# Nanobody mutations against a Chitinophagales cytochrome c domain-containing protein

Target sequence: MKYLFVVACACLFFIGCSNDKTAMPAPKVLIEDTVISFSKDIVPILQVYCYGTGGQQCHVTNSNQGSNGDFTTCAGLIDKVNNGSLQSRVFSPSGGMPPSYSLGPTQIADTALQKLELWVNQGANCN

Starting nanobody: QVQLQESGGGLVQAGGSLRLSCAASGSTDDIAHVGWYRQAPGKEREQVAGIFSDGDTNYADSVKGRFTISRDNDTVYLQMNSLKPEDTAVYYCAALVYDEEAPNGYRWYWGQGTQVTVSS

Folding the sequences together gives this model.
Amino acid sequence: MKYLFVVACACLFFIGCSNDKTAMPAPKVLIEDTVISFSKDIVPILQVYCYGTGGQQCHVTNSNQGSNGDFTTCAGLIDKVNNGSLQSRVFSPSGGMPPSYSLGPTQIADTALQKLELWVNQGANCN
Amino acid sequence: QVQLQESGGGLVQAGGSLRLSCAASGSTDDIAHVGWYRQAPGKEREQVAGIFSDGDTNYADSVKGRFTISRDNDTVYLQMNSLKPEDTAVYYCAALVYDEEAPNGYRWYWGQGTQVTVSS
């Protein structure tokens, strides 16, 4: 009874193959299996980026900026998920939200944007 | 119930540096975000920088590369480098705090402000 070994020519002298590929990894801030909570994760993002700063009242009830949508409720935000406005205005780099005239931040931080995207992909639940 | 105490303001020449501190006390476990805001005379208050409880940060375009926000426990810092006369303002610390009794579940708390004056 004879079994065939394939003794591959081992590149055992390849001493540099495992070097330094463990250099300082960039931290992964969010992962796909994290459940995003509307009340704990999304509402703070809305308040910082979407409600307005100073005398600007943007995506709040009775906006003084003529803003389209009241994000003080989950239903108000879901309306913009369902019609695609949140995705086109906020997730697209050319979408223009937050606008350049905002007295608050005009660019959503990377992790906050990832949380918004993941929340939408998880079903935009009011959890 | 959160109280915020700012410190570190003052007079500095253009090109100089200051470090602002915002010490939070009270129900600090419920803080979701801390921001630095400024108001120059005759202008509306604007956000300068912010940090979320997960460490995510943002900056106004006018201060990117010059200012750095950071947190150590219940104290948030604003390191201000390469200061310009247009940075002259009262600087406020503000915290967004979870409060189940508040409308929309959150409440803003503000410090008293600290004056920053940048001379040319």

The site combines a helical patch on the target (V43, P44, I45, Q47, V48, Y49), nearby loop residues S39, K40, T53 and G55, and a stretch from L103 to K115 that runs from loop into helix. The nanobody meets it with all three CDRs and part of its framework. Numbering is sequential along each chain, rather than by an antibody scheme, and every mutation is in the binder.

All structures and binding effects here are computed, not measured. Each round builds on the best design so far and is compared with it.

## Round 1: H33M and Y106Q

H33M with Y106Q appears, in the model, to impair binding severely, and no reliable pose emerges. In the starting design, H33 in CDR1 rests on target V48, while Y106 in CDR3 covers target V43 and P44 and hydrogen-bonds to the S39 backbone. Both flat rings give way to flexible chains, and either loss could be responsible. The starting design stays.

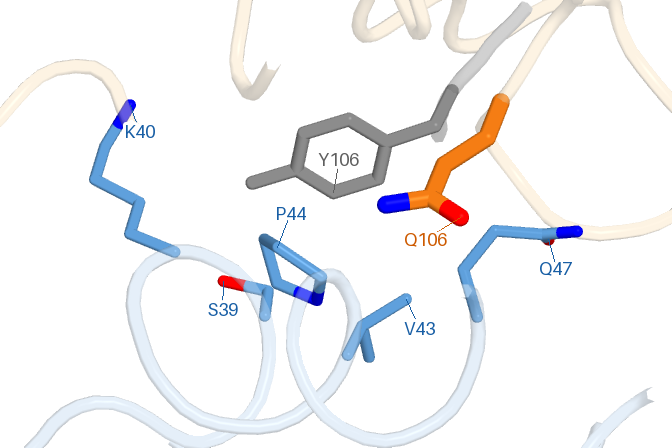
Y106Q beside target S39, K40, V43, P44 and Q47, with the old side chain gray, the new one orange and the target's residues blue. The close-ups each come from a single predicted structure, whose polar contacts are dashed; the text goes by what most predictions agree on, which may be fewer bonds.

## Round 2: D56W and Y98H

D56W with Y98H is predicted to reduce affinity sharply, leaving the docking uncertain. D56 in CDR2 lies against target A109 and T111 and hydrogen-bonds to the backbone of T111 and A112, an arrangement bulky tryptophan is unlikely to reproduce. Y98 in CDR3 also gives up its ring contact with target K40 as originally modelled, so the effects cannot be separated. Neither mutation is kept.

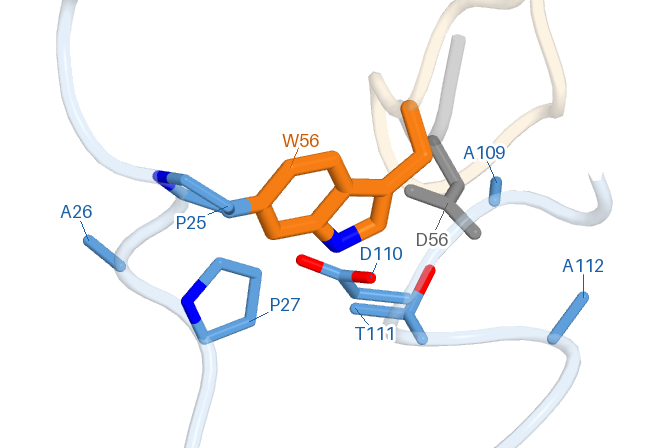
D56W with target A109 to A112 and P25 to P27.

## Round 3: Y98E

Checked in silico, Y98E looks like a wash. Tyrosine leans on target K40, and glutamate keeps that contact while adding a salt bridge. The charge pair may only repay the cost of stripping water from both groups. The starting design remains the reference.

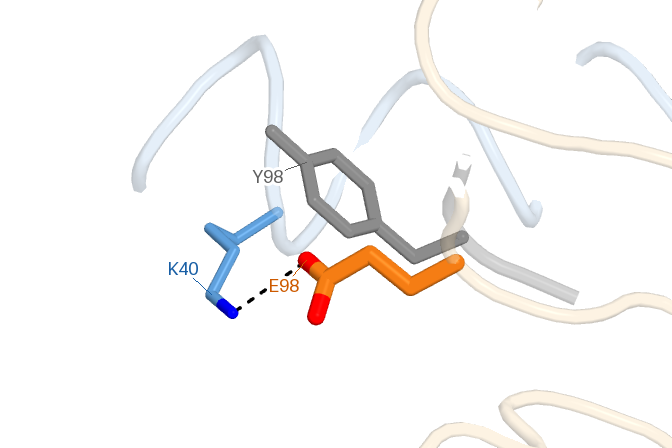
Y98E next to target K40.

## Round 4: Y106K and W108D

Y106K with W108D appears to weaken modelled binding greatly, with no trustworthy placement of the nanobody. These CDR3 aromatics serve the helical patch, Y106 over target V43 and P44 and W108 through a hydrogen bond to target Q47. Two charged side chains are probably a poor match for this largely nonpolar surface. The pair is dropped.

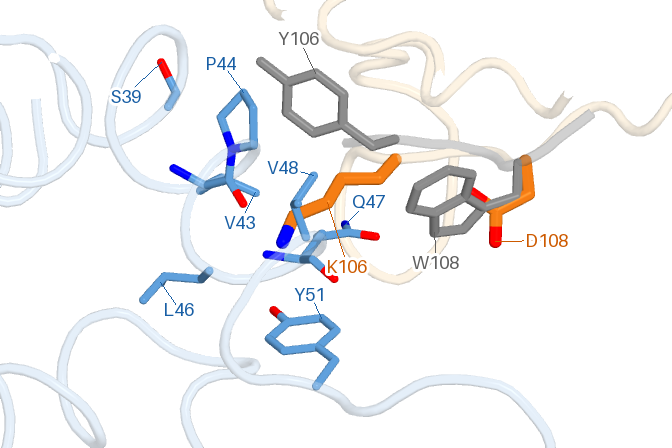
Y106K and W108D laid onto the earlier design's pose, near target S39, V43, P44, Q47, V48 and Y51.

## Round 5: F52V and D56Y

F52V with D56Y is predicted to lower affinity drastically, and the complex has no dependable pose. F52 in CDR2 spans target P44, I45, V48 and Y49, a reach that valine probably lacks. Tyrosine meanwhile removes the carboxylate that holds the target backbone at T111 and A112. Either could be costly, and both are discarded.

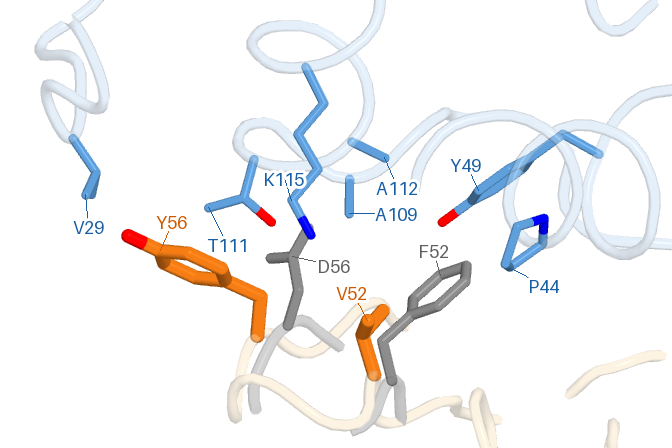
F52V and D56Y among target residues including P44, Y49, T111, A112 and K115.

## Round 6: T57M and N58Y

In silico, T57M with N58Y looks about even with the starting design. CDR2 position 57 only grazes target A109 as either residue. Binder N58 touches target Y49 and P105, whereas tyrosine keeps only P105, and binder K64 loses its hydrogen bond to target Q107. These losses carry no evident net cost, but the pair is not adopted.

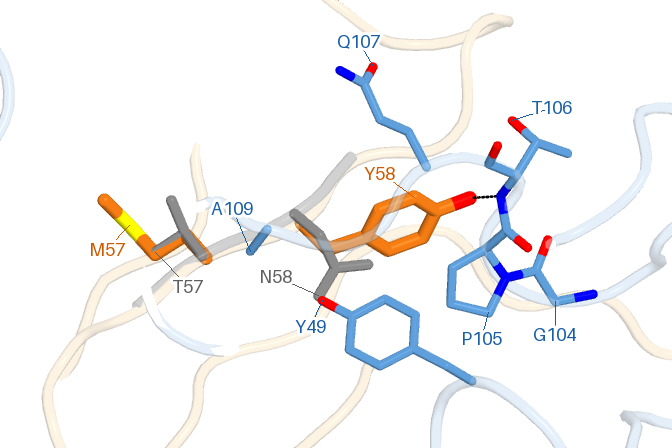
T57M and N58Y near target Y49, G104 to Q107 and A109.

## Round 7: F52M and N58L

F52M with N58L appears to improve predicted binding. Methionine retains target P44, I45 and V48 but gives up Y49, while leucine keeps asparagine's contacts with target Y49 and P105. The binder's framework Q47 also slips off target G104 and P105.

With contacts lost, the gain may lie in their character: leucine offers a nonpolar face to two rings where asparagine offered a polar amide. Neither mutation is tested alone, so they share the credit, and this becomes the best design so far.

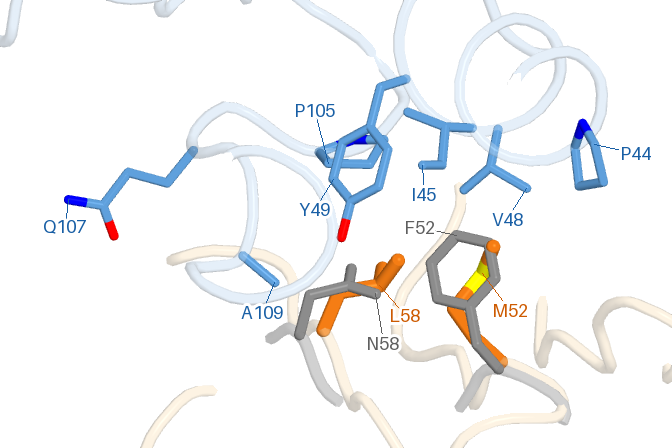
F52M and N58L against target residues including P44, I45, V48, Y49 and P105.

## Round 8: H33L and Y106I

H33L with Y106I is predicted to cut affinity steeply relative to the round 7 design, and yields no convincing pose. Binder H33 sits on target V48, and Y106 now hydrogen-bonds to the backbone of both target S39 and K40 while covering V43 and P44. Isoleucine's side chain cannot make those bonds, and nonpolar character alone seems insufficient for this pair of positions. Both are set aside.

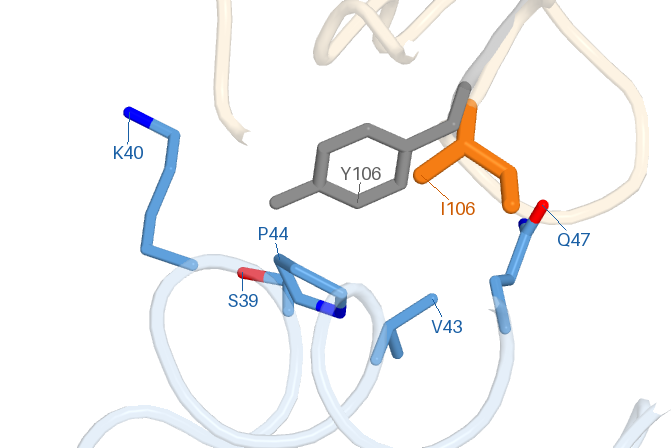
Y106I laid onto the earlier design's pose, beside target S39, K40, V43, P44 and Q47.

## Round 9: L58Y

Assessed computationally, L58Y looks like a downgrade. Tyrosine keeps target P105 and adds a hydrogen bond to the T106 backbone but, as in round 6, misses Y49. Binder M52 loses target V48 and binder D61 loses its hydrogen bond to T106, although binder Q47 and N104 pick up target P105 and T72, respectively. Leucine probably fits between Y49 and P105 better than the larger ring does, and it stays.

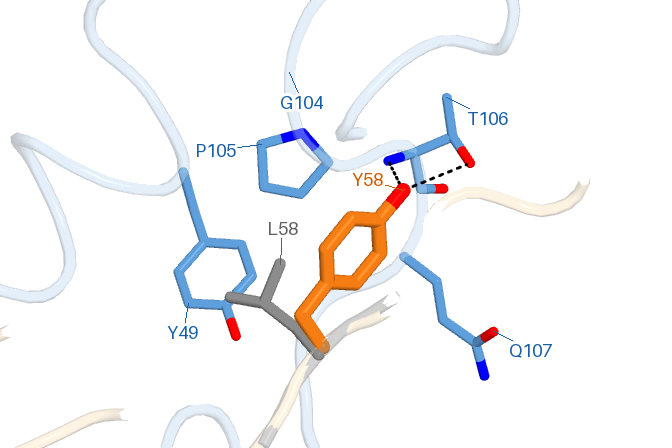
L58Y near target Y49 and G104 to Q107, with the old binder laid onto the new pose.

## Round 10: L96F

L96F appears to damage computed binding badly, leaving no credible pose. L96 in CDR3 nestles against target P44 and Q47. Phenylalanine is also hydrophobic, so its larger, rigid shape is the likely problem against the helix. Leucine is retained.

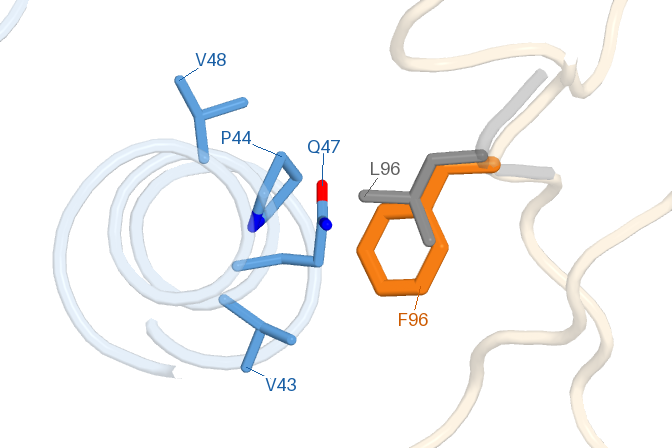
L96F facing target V43, P44, Q47 and V48.

## Round 11: T57P

T57P is predicted to roughly preserve affinity. Threonine only brushes target A109, proline makes no consistent target contact, and binder M52 loses its touch on target V48. Tolerance of even proline suggests that this side chain does little directly at the interface. The round 7 design stands.

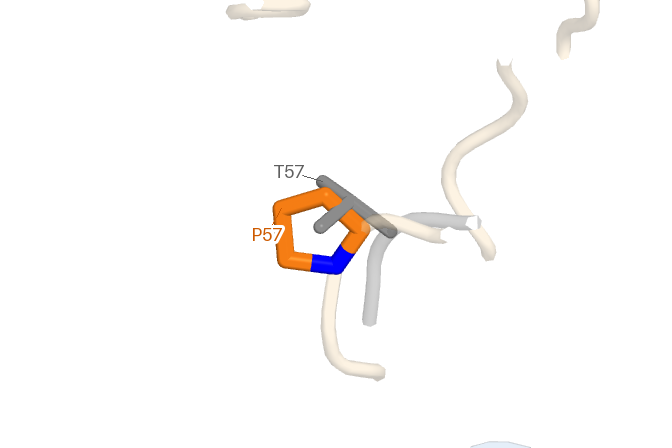
T57P, with no target residue close enough to be drawn.

## Round 12: Y98E and N104V

Checked in silico, Y98E with N104V looks like no real change. Glutamate again forms a salt bridge with target K40, this time in place of tyrosine's packing. In CDR3, N104 skims target V43, Q47 and T72, and valine adds only a faint contact with Y51. Both positions seem tolerant, and neither mutation is carried forward.

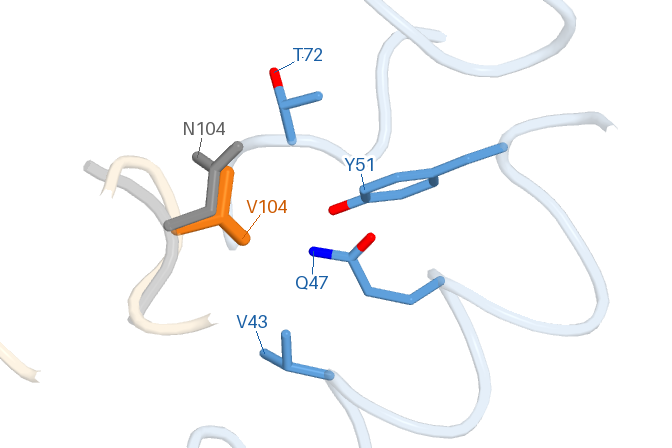
N104V near target V43, Q47, Y51 and T72.

## Round 13: A32Y and L96M

A32Y with L96M appears to impair binding heavily in the prediction, which settles on no clear pose. A32 in CDR1 and L96 both touch target P44, and L96 also meets target Q47. A large ring and a longer chain may crowd the proline, though the blame cannot be assigned to either alone. Alanine and leucine stay.

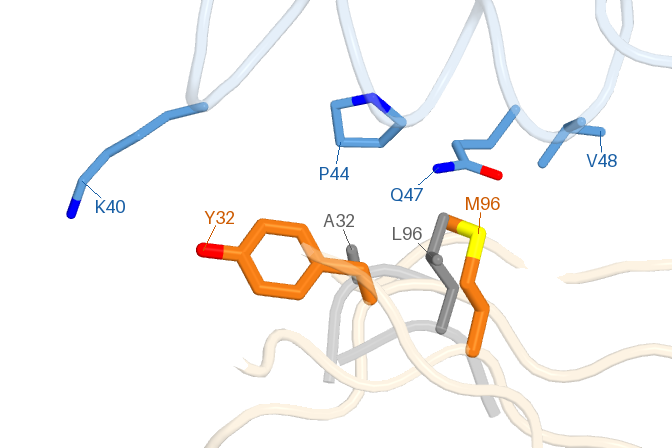
A32Y and L96M around target K40, P44, Q47 and V48.

## Round 14: T57I and N104D

T57I with N104D is predicted to enhance affinity over the round 7 design. Isoleucine grazes target A109 just as threonine does. Aspartate keeps asparagine's marginal contacts with target V43, Q47 and T72 and adds an equally faint one with Y51. The contacts do not explain the gain or show which mutation supplies it. Both enter the best design so far.

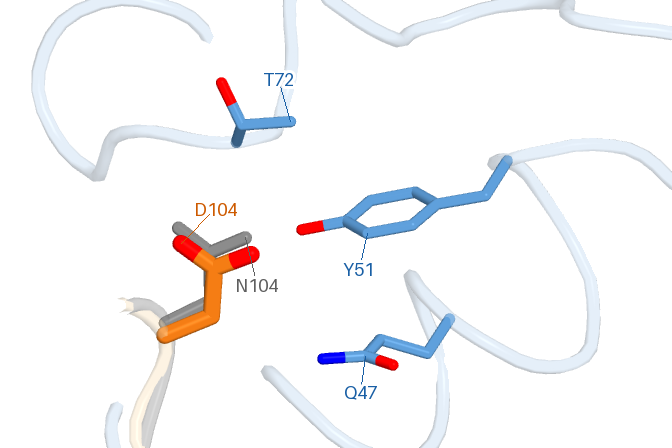
N104D near target Q47, Y51 and T72.

## Round 15: D56T and Y106I

In silico, D56T with Y106I looks like a major downgrade, with no reliable docking. Binder D56 now hydrogen-bonds to the side chain of target T111 as well as the backbone of T111 and A112, and neutral threonine is unlikely to sustain that network. Isoleucine at 106 forfeits the bonds to the target's S39 and K40 backbone. With polar anchors altered in two places, either could account for the drop. The round 14 design stays.

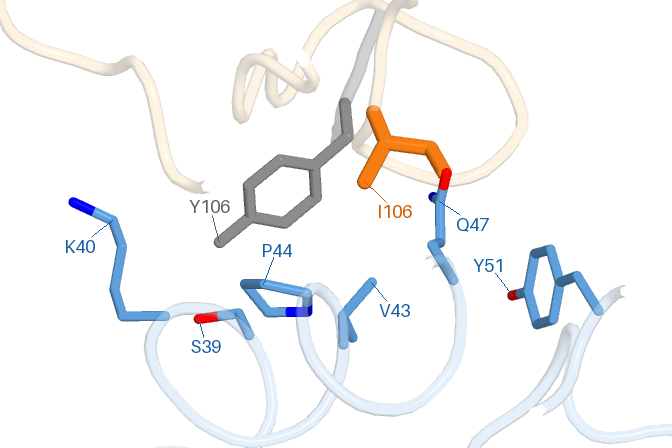
Y106I laid onto the earlier design's pose, with target S39, K40, V43, P44, Q47 and Y51.

## Round 16: H33L and W108L

H33L with W108L appears to weaken predicted binding severely, and the pose becomes uncertain. Binder H33 and W108 both lie on target V48, and W108 also hydrogen-bonds to target Q47. Two leucines offer neither flat rings nor that bond, which may leave the helix poorly covered. Neither is kept.

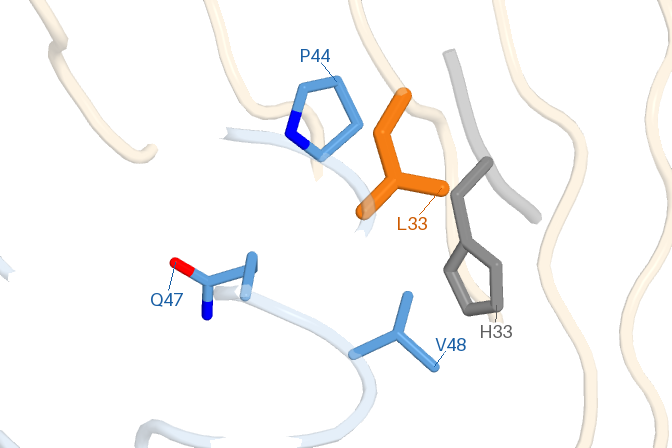
H33L beside target P44, Q47 and V48.

## Round 17: H33Y

H33Y is predicted to raise affinity over the round 14 design. Tyrosine rests on target V48 as histidine does, but with a larger ring. Binder W108 gains packing against target Q47, and binder Q47 regains target G104 and P105. A broader aromatic face may seat the whole nanobody better, which is consistent with the poor showing of the pairs containing methionine or leucine here. The mutation is kept.

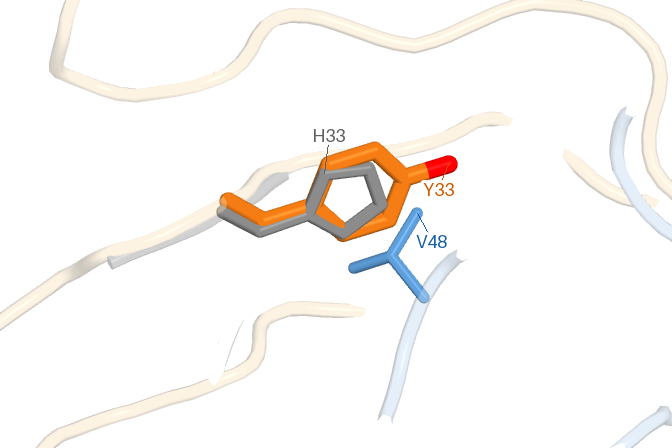
H33Y against target V48.

## The resulting design

The best design overall carries H33Y, F52M, T57I, N58L and N104D. It is predicted to bind far better than the starting nanobody, with a confidently modelled interface.

Final sequence: QVQLQESGGGLVQAGGSLRLSCAASGSTDDIAYVGWYRQAPGKEREQVAGIMSDGDILYADSVKGRFTISRDNDTVYLQMNSLKPEDTAVYYCAALVYDEEAPDGYRWYWGQGTQVTVSS

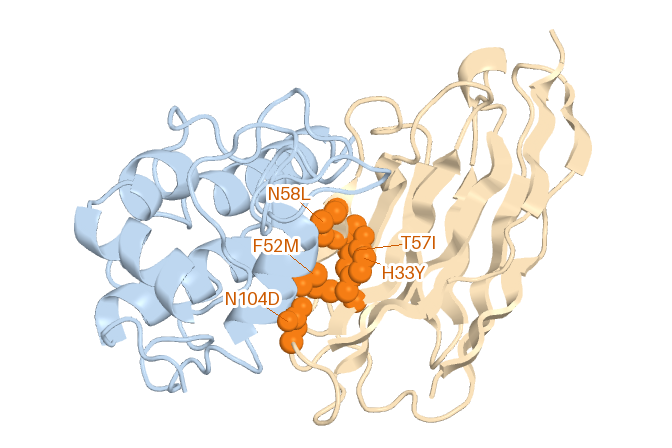
The whole final complex, with the target pale blue, the binder pale orange and the side chains that differ from the start as orange spheres.

## What this target wants from a binder

The predictions favor closely fitted cover of target P44 and V48: a small residue at binder 32, tyrosine at 33, methionine at 52 and leucine at 96. Leucine at 58 extends the nonpolar surface to target Y49 and P105. Only for 33, 58 and 96 is a preference shown by a single mutation.

Around this core, they favor retaining the hydrogen bonds from binder Y106 to the target's S39 and K40 backbone, from W108 to target Q47, and from D56 to target T111 and A112. Every variant altering one of these fares far worse, though always with a second mutation present. Also retained, but untested, are binder D54's salt bridge to target K115 and the framework contacts, including binder Q47's backbone bond to target L103.

Binder positions 57, 98 and 104 are more permissive. Isoleucine at 57 with aspartate at 104 is favored as a pair, while a salt bridge from 98 to target K40 brings no predicted gain. The predictions argue against phenylalanine at 96, tyrosine in place of leucine at 58, and combinations that crowd target P44, remove the carboxylate at 56, or replace the rings at 33, 106 and 108 with nonaromatic side chains.